# Fitting a nanobody to a charged helical surface

How does a protein cover a small greasy patch surrounded by charges? Burying hydrocarbon is favorable, but any charged group that loses its water along the way needs a new partner. Our target, the cytotoxic translational repressor of a toxin-antitoxin stability system from Methanomicrobiales, poses this problem on a largely helical face where leucines lie among lysines, arginines and acidic residues.

Target: MKVNIDRRALQYVNDLPEKDRRIVKQHLLKLEDPYTAPDVELLQNGHCRMHIAHSYTAFFDVMPGGIVNILEVMTIEEAHKRYKRFGK

Starting nanobody: EVQLVESGGGLVQPGGSLRLSCAASGRISGIASMGWFRQAPGQEREFVALIGVKIDLEDYSDSAKGRFTISRDNAKNTVYLQMNSLKPEDTGVYFCAARDYGKNGRNYWGQGTQVTVSS

Backbone model:
Amino acid sequence: MKVNIDRRALQYVNDLPEKDRRIVKQHLLKLEDPYTAPDVELLQNGHCRMHIAHSYTAFFDVMPGGIVNILEVMTIEEAHKRYKRFGK
Amino acid sequence: EVQLVESGGGLVQPGGSLRLSCAASGRISGIASMGWFRQAPGQEREFVALIGVKIDLEDYSDSAKGRFTISRDNAKNTVYLQMNSLKPEDTGVYFCAARDYGKNGRNYWGQGTQVTVSS
């Protein structure tokens, strides 16, 4: 699938410490095939979530036409604080 | 399987430049990313750079950032590492690596090319 990433999400990832940055980028590359990517969950609101190395969460959409849009990347702790109203 | 062939290593003075190449062949359709690692004698192999094959995503080690540039030639299935402002601490064997898709993705390694930065 074609994978797009939001500019601010990419900047967040680029600003991570080297070890975390590499791990997160390696996982985001797997979203070209979101159906085989590890630790992916479809949320009740229709968005998808991928947990990365027990530390980070990526939120993304699988769109018609074989497109994946990566919307946000943050720590799991930040996601809990901001988006407690997200479904599982 | 996937075969990786590196070239472009050599001896260069401090401040010089080298361009490494890595050509991939075999069952390459499943490769998600390619990259470079290096190893000095008595040291662990360390990450240098990676590039996504099908998405526009790059990463560099902090020591490479600003001096090295990874790039890809899709037509030749070849990845390049342009190394500028080389320092003696960049000396080592540089290995090309490729990673396939999936949860249990496999890493493939080239045999390495020697880079020596010495006055």
């Amino acid at each position: 699938m074609k994978v797009n990433i939001d500019r601010r999400a990419l900047q967040y990832v680029n600003d991570l410490p080297e070890k975390d940055r590499r791990i997160v980028k390696q996982h985001l590359l797997k979203l070209e095939d979101p159906y085989t990517a590890p630790d992916v969950e479809l949320l009740q609101n229709g968005h998808c979530r991928m947990h990365i190395a027990h530390s980070y969460t990526a939120f993304f959409d699988v769109m018609p036409g074989g497109i994946v849009n990566i919307l946000e990347v943050m720590t799991i702790e930040e996601a809990h604080k901001r988006y407690k109203r997200f479904g599982k | 399987e996937v075969q990786l062939v590196e070239s472009g290593g050599g001896l260069v003075q401090p401040g010089g430049s080298l361009r490494l190449s890595c050509a991939a062949s075999g069952r390459i359709s499943g490769i998600a990313s390619m990259g470079w690692f290096r190893q000095a004698p008595g040291q662990e192999r360390e990450f240098v750079a990676l590039i996504g094959v099908k998405i526009d995503l790059e990463d560099y080690s902090d020591s490479a950032k600003g001096r090295f540039t990874i790039s890809r030639d899709n037509a030749k299935n070849t990845v390049y590492l342009q190394m500028n402002s080389l320092k003696p601490e960049d000396t080592g064997v540089y290995f090309c690596a490729a990673r396939d898709y999936g949860k249990n993705g496999r890493n493939y390694w080239g045999q390495g090319t020697q880079v020596t930065v010495s006055s």

All structures and outcomes here come from computed predictions, not from measured binding. Residues are numbered sequentially along each chain, without an antibody scheme. Each step adds substitutions to the parent, the best design so far.

## 1. A32I/R99H/N104E

What does A32I/R99H/N104E do? It leaves the nanobody far less likely to bind, by the model. In the parent, CDR1 Ala32 grazes target Leu29, while in CDR3, Arg99 sits near the like charge of target Lys30 and Asn104 has no steady partner. The variant cannot be placed reliably, so contacts do not explain the loss.

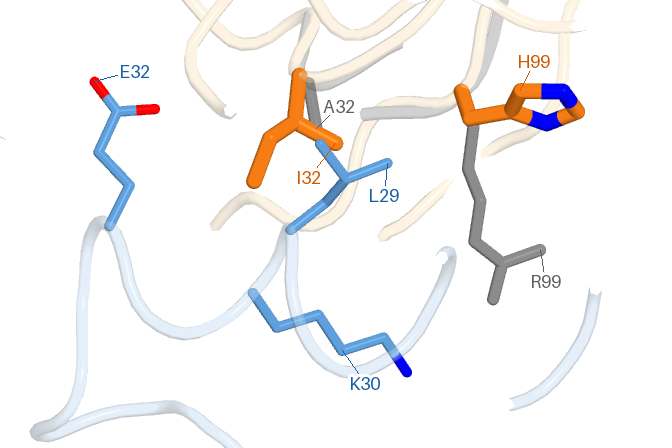
R99H and A32I on the parent's pose, with old side chains gray, new ones orange, and target Leu29, Lys30 and Glu32 blue. The close-ups each come from a single predicted structure, whose polar contacts are dashed; the text counts only contacts that most of the models share.

## 2. S33G/R99I/Y101W

How about S33G/R99I/Y101W? The model finds binding about as likely, so the parent stays. Binder Ile99 removes the charge near target Lys30 and rests against Gln26. Binder Trp101 gives up tyrosine's hydrogen bond to target Glu32 and lies against Lys30 and Asp33. Gains and losses may cancel.

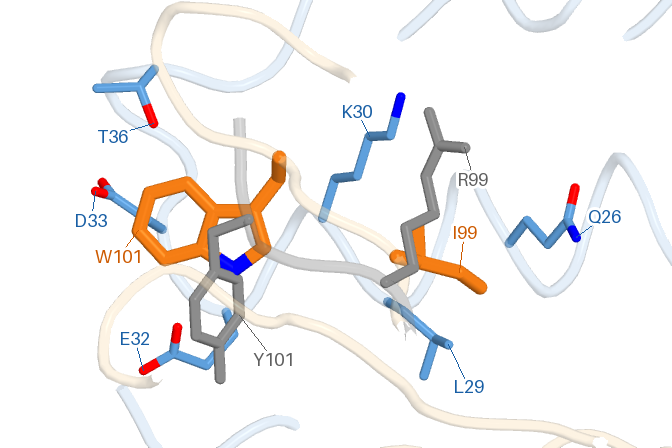
Y101W and R99I with target Gln26, Lys30, Glu32 and Asp33.

## 3. L50N/Y101F/G102L

Does L50N/Y101F/G102L help? Predicted binding becomes much less likely, with no dependable pose. Binder Phe101 lacks the hydroxyl that probably bonded to target Glu32, and CDR2 Asn50 puts a polar group near target Leu29. Either could hurt, as could bulk at binder position 102.

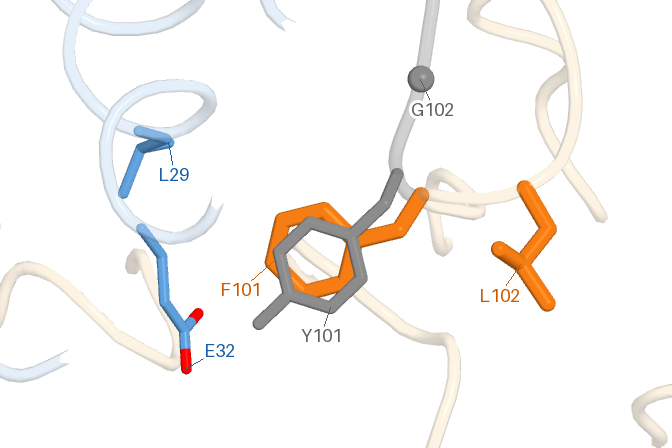
Y101F and G102L on the parent's pose, with target Leu29 and Glu32.

## 4. G52R/I55L/Y101N

What follows from G52R/I55L/Y101N? The modelled chance of binding falls steeply, and placement is uncertain. In the parent's CDR2, Gly52 skims target Leu29, and Ile55 covers target Val3 and Leu29. A large, charged arginine may fit poorly in this greasy spot.

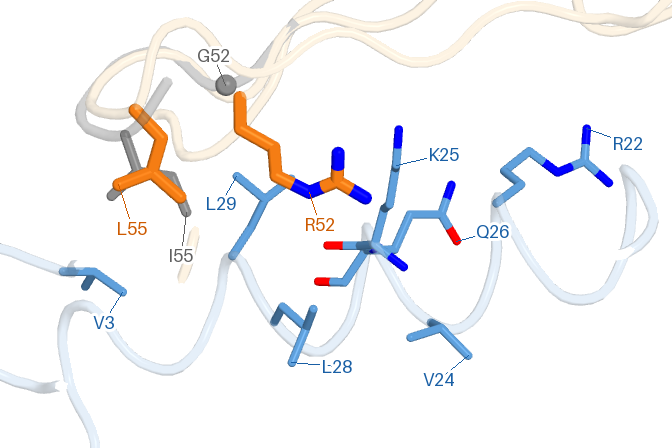
I55L and G52R on the parent's pose, with target Val3, Lys25 and Leu29.

## 5. G52T/E58K

And G52T/E58K? By the model, it is far less likely to bind and has no settled position. The parent's Glu58 meets target Lys25 through a backbone hydrogen bond. A lysine there might be repelled, or binder Thr52 might crowd target Leu29.

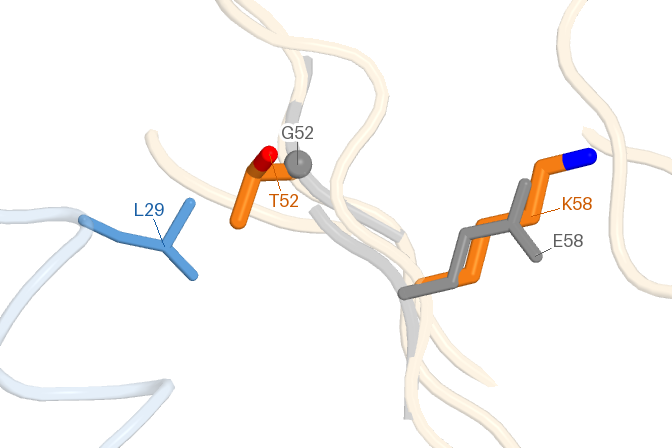
G52T and E58K on the parent's pose, with target Leu29.

## 6. E58T/R99H

Where does E58T/R99H lead? To a design much less likely to bind, the model says. It removes a binder acid near target Lys25 and a binder arginine near target Lys30. Without a trustworthy structure, their effects cannot be separated.

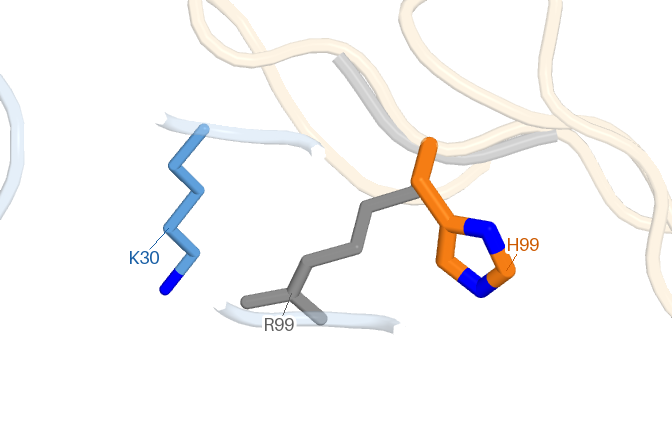
R99H on the parent's pose, with target Lys30.

## 7. A32V/L57W

How does A32V/L57W fare? Binding is predicted to be far less likely, with no clear pose. The parent's Leu57, in CDR2, nestles against target Lys25 and Leu29. Tryptophan may be the wrong shape for that space, though binder Val32 could also contribute.

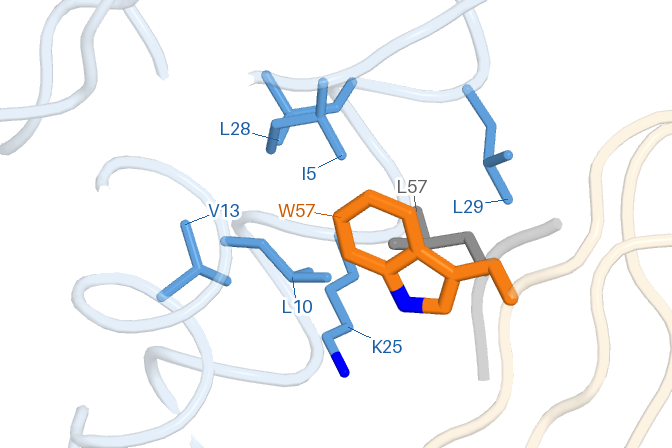
L57W with target Ile5, Lys25, Leu28 and Leu29.

## 8. A32I/Y101R/N104E

What would you expect of A32I/Y101R/N104E? It is more likely to bind, by the model, and becomes the parent. Where alanine only grazed target Leu29, binder Ile32 presses against target Leu29, Lys30 and Glu32. Binder Arg101 replaces tyrosine's hydrogen bond to target Glu32 with a salt bridge, while binder Glu104 has no steady partner.

Elsewhere, binder Leu50 and Leu57 gain packing against target Gln26 and Ile5, respectively. Fuller burial and a matched charge plausibly work together. Two of these substitutions also appeared in step 1, so their company matters.

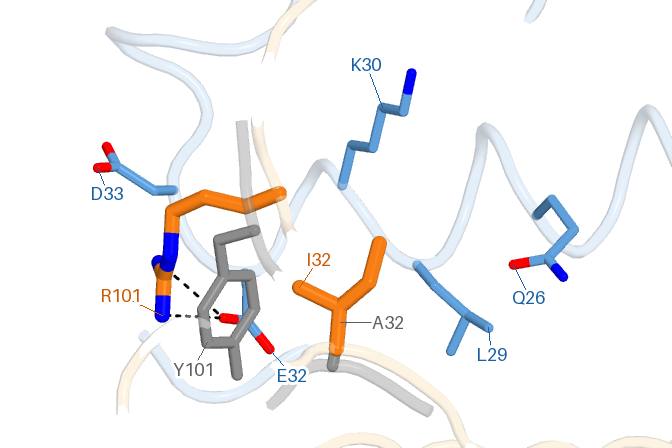
Y101R and A32I with target Leu29, Lys30 and Glu32.

## 9. G30R/N107D

Does G30R/N107D make a difference? The model rates it less likely to bind. Neither binder position, in CDR1 or CDR3, touches the target steadily before or after, so the contacts offer no explanation.

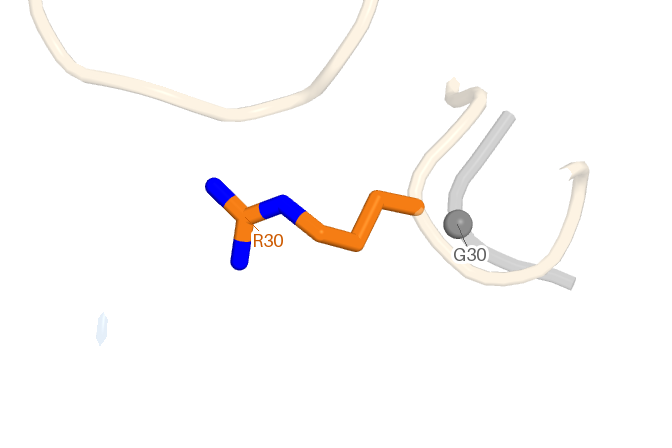
G30R, with no target residue near enough to draw.

## 10. I32M/S33A/I55T

What comes of I32M/S33A/I55T? A sharp drop in the predicted likelihood of binding, and no reliable pose. Both of the parent's isoleucines lie against target Leu29 and Glu32. Flexible methionine and smaller, polar threonine may cover that surface less well.

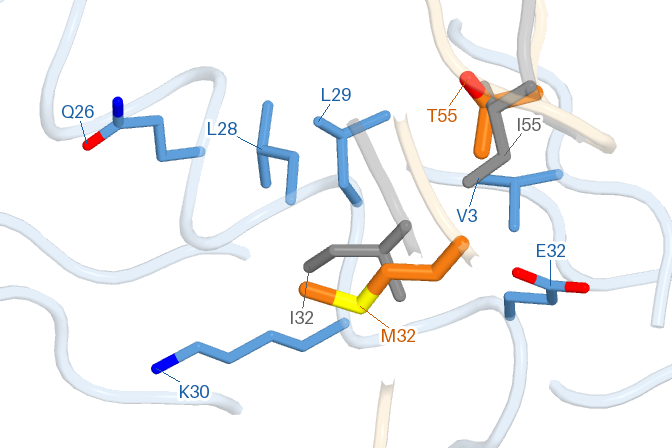
I32M and I55T with target Val3, Leu29 and Glu32.

## 11. G52Y/K54S/D59M

How is G52Y/K54S/D59M received? The model judges it far less likely to bind and cannot place it firmly. The parent's Asp59, in CDR2, forms salt bridges with target Arg21 and Lys25, which methionine cannot do. Tyrosine at binder position 52 may add crowding.

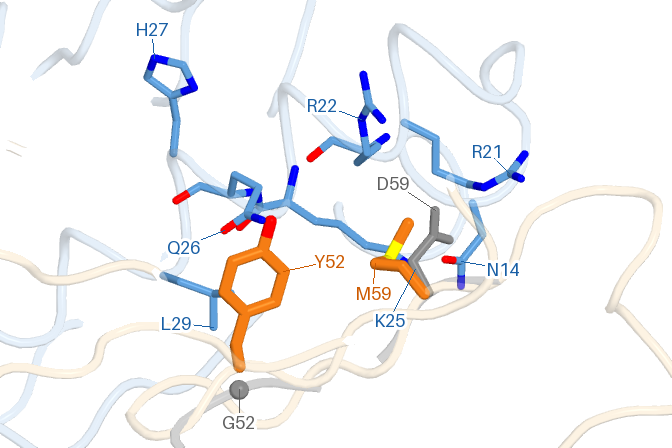
D59M and G52Y on the parent's pose, with target Arg21, Lys25 and Leu29.

## 12. I32E/L50W

Does I32E/L50W pay off? Binding becomes much less likely, by the model. The pose shifts, the binder's new Glu32 pairs with target Lys30, and its Trp50 spreads over target Lys25, Gln26 and Leu29. These attractive contacts apparently cannot make up for disturbing the parent's packing.

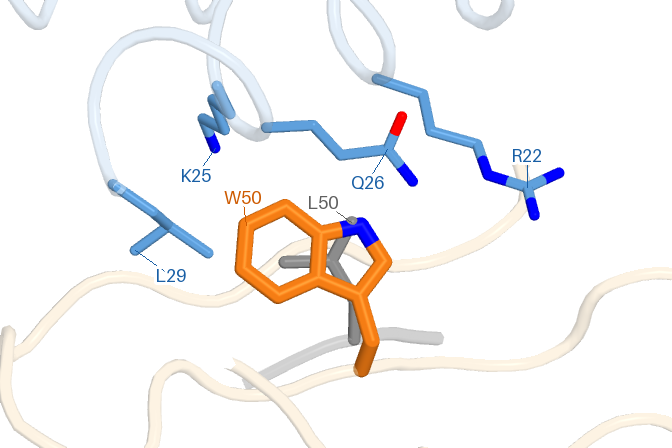
L50W with target Arg22, Lys25, Gln26 and Leu29.

## 13. K54N/G105D/R106F

What about K54N/G105D/R106F? The modelled likelihood of binding rises, and this becomes the parent. Binder Asn54 keeps lysine's packing against target Glu32 and adds a hydrogen bond. In CDR3, Asp105 and Phe106 only brush target Gln26, but binder Arg99 now bonds to that residue's backbone, and binder Glu104 forms a salt bridge with target Lys30. Shedding positive charge may also suit this basic helix, though no substitution is isolated.

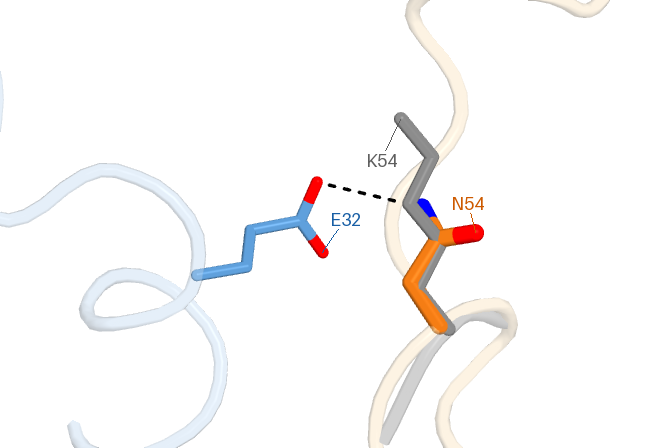
K54N with target Glu32.

## 14. G52I/L57Y/D59E

Which way does G52I/L57Y/D59E go? It is computed to be far less likely to bind, with no convincing pose. All three binder side chains grow, where the parent already meets target Ile5, Arg21, Lys25 and Leu29. CDR2 may lack the room.

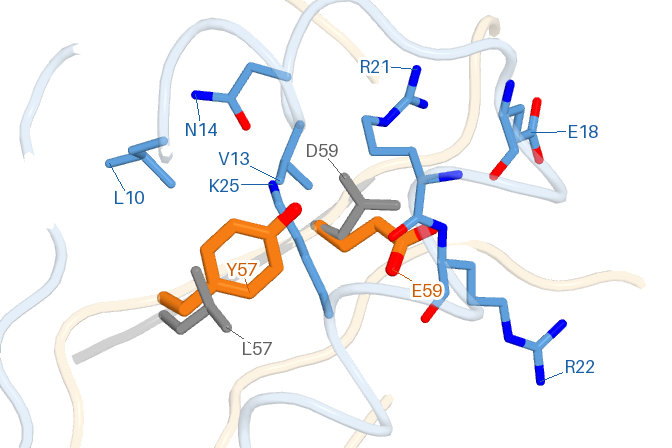
L57Y and D59E on the parent's pose, with target Leu10, Arg21 and Lys25.

## 15. D59E/D105S

What happens with D59E/D105S? The model makes binding less likely and docks the nanobody differently. Binder Glu59 pairs with target Lys88 and touches Leu42, abandoning Arg21 and Lys25, while binder Ser105 ends up near target Asn45. Reach may matter as well as charge at position 59, though D105S could share responsibility.

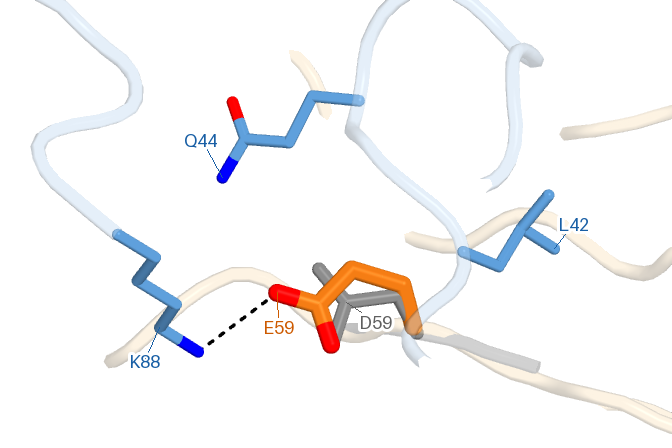
D59E with target Leu42, Gln44 and Lys88, the parent laid onto the variant's pose.

## 16. L57M/D59Q/R99W

And L57M/D59Q/R99W? Its predicted chance of binding is far lower, and its position is unresolved. Neutral Gln59 on the binder cannot form salt bridges with target Arg21 and Lys25, and binder Trp99 is unlikely to reproduce arginine's hydrogen bonding to target Gln26.

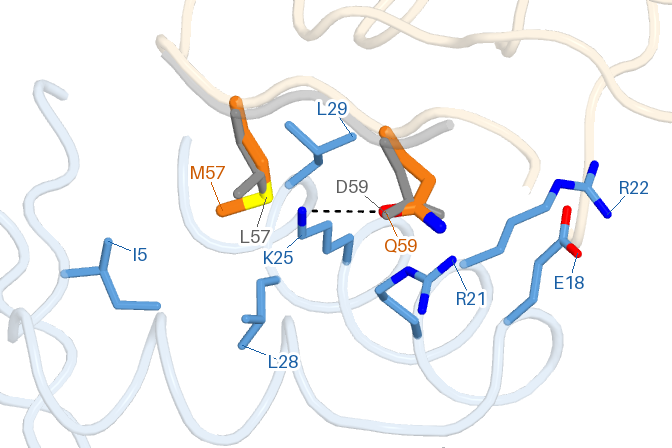
D59Q and L57M with target Ile5, Arg21, Lys25 and Leu29.

## 17. L50N/L57M/D59P

How does L50N/L57M/D59P compare? It is much less likely to bind, by the model, and has no secure placement. The binder loses leucines that rested on target Ile5 and the helix. Proline removes its Asp59 charge and may distort the neighboring backbone hydrogen bonds.

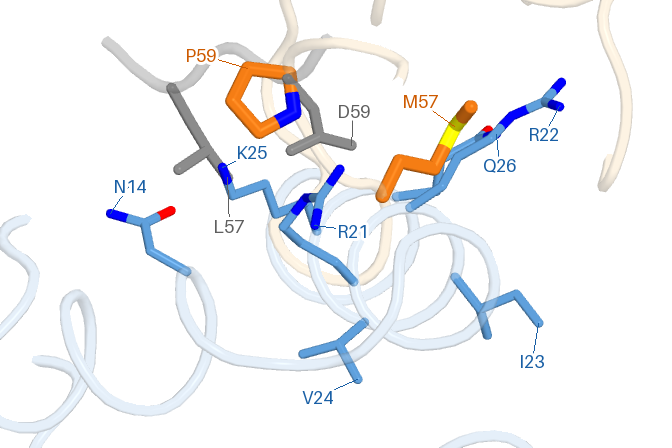
L57M and D59P on the parent's pose, with target Arg21, Arg22 and Lys25.

## 18. S33G/R99H

What does S33G/R99H bring? The model finds it far more likely to bind, and both substitutions are kept. Binder Gly33, like serine, only grazes target Leu29. Binder His99, probably neutral, still packs and hydrogen-bonds with target Gln26, though no longer with its backbone, and the like charge near target Lys30 is gone.

Binder Arg101 and Lys103 gain backbone hydrogen bonds to target Lys30, and binder Asp105 bonds to target Gln26. This seems to outweigh losing some packing and binder Glu104's salt bridge. Yet R99H accompanied large losses in steps 1 and 6, and S33G came with no gain in step 2, so the benefit probably depends on their pairing or their surroundings.

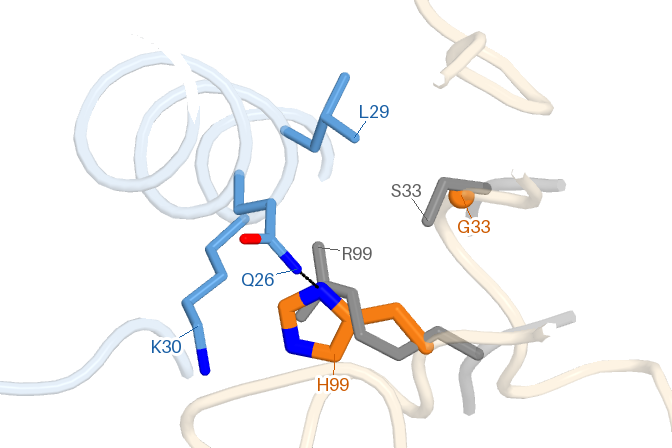
R99H and S33G with target Gln26, Leu29 and Lys30.

## What the predictions favor

The best design combines steps 8, 13 and 18. It has a confidently modelled interface and is predicted to be far more likely to bind than the starting nanobody.

Final nanobody: EVQLVESGGGLVQPGGSLRLSCAASGRISGIIGMGWFRQAPGQEREFVALIGVNIDLEDYSDSAKGRFTISRDNAKNTVYLQMNSLKPEDTGVYFCAAHDRGKEDFNYWGQGTQVTVSS

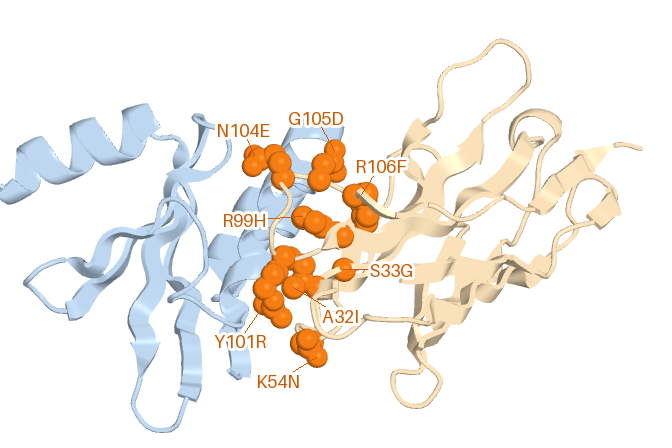
The final complex, with the target pale blue, the binder pale orange and side chains changed from the start as orange spheres.

So what does this target want? The predictions favor an aliphatic core, with binder Ile32, Ile55 and Leu57 surrounding target Leu29 and reaching Val3 and Ile5. Along the helix, they favor aspartates: binder Asp59 for target Arg21 and Lys25, Asp62 for target Arg21, and Asp105 for target Arg22, against which binder Phe47 and Leu50 also pack.

Target Glu32 is met by a hydrogen-bond donor and a positive charge, binder Asn54 and Arg101. Target Gln26 takes the rings of binder His99 and Phe106, in a design with glycine at 33.

The predictions disfavor adding a side chain at binder Gly52, reshaping its Leu50, Ile55 or Leu57, and replacing its Glu58 or Asp59. Those substitutions always came with others, so each warning is an inference, but together they argue for preserving CDR2's close fit and its acids.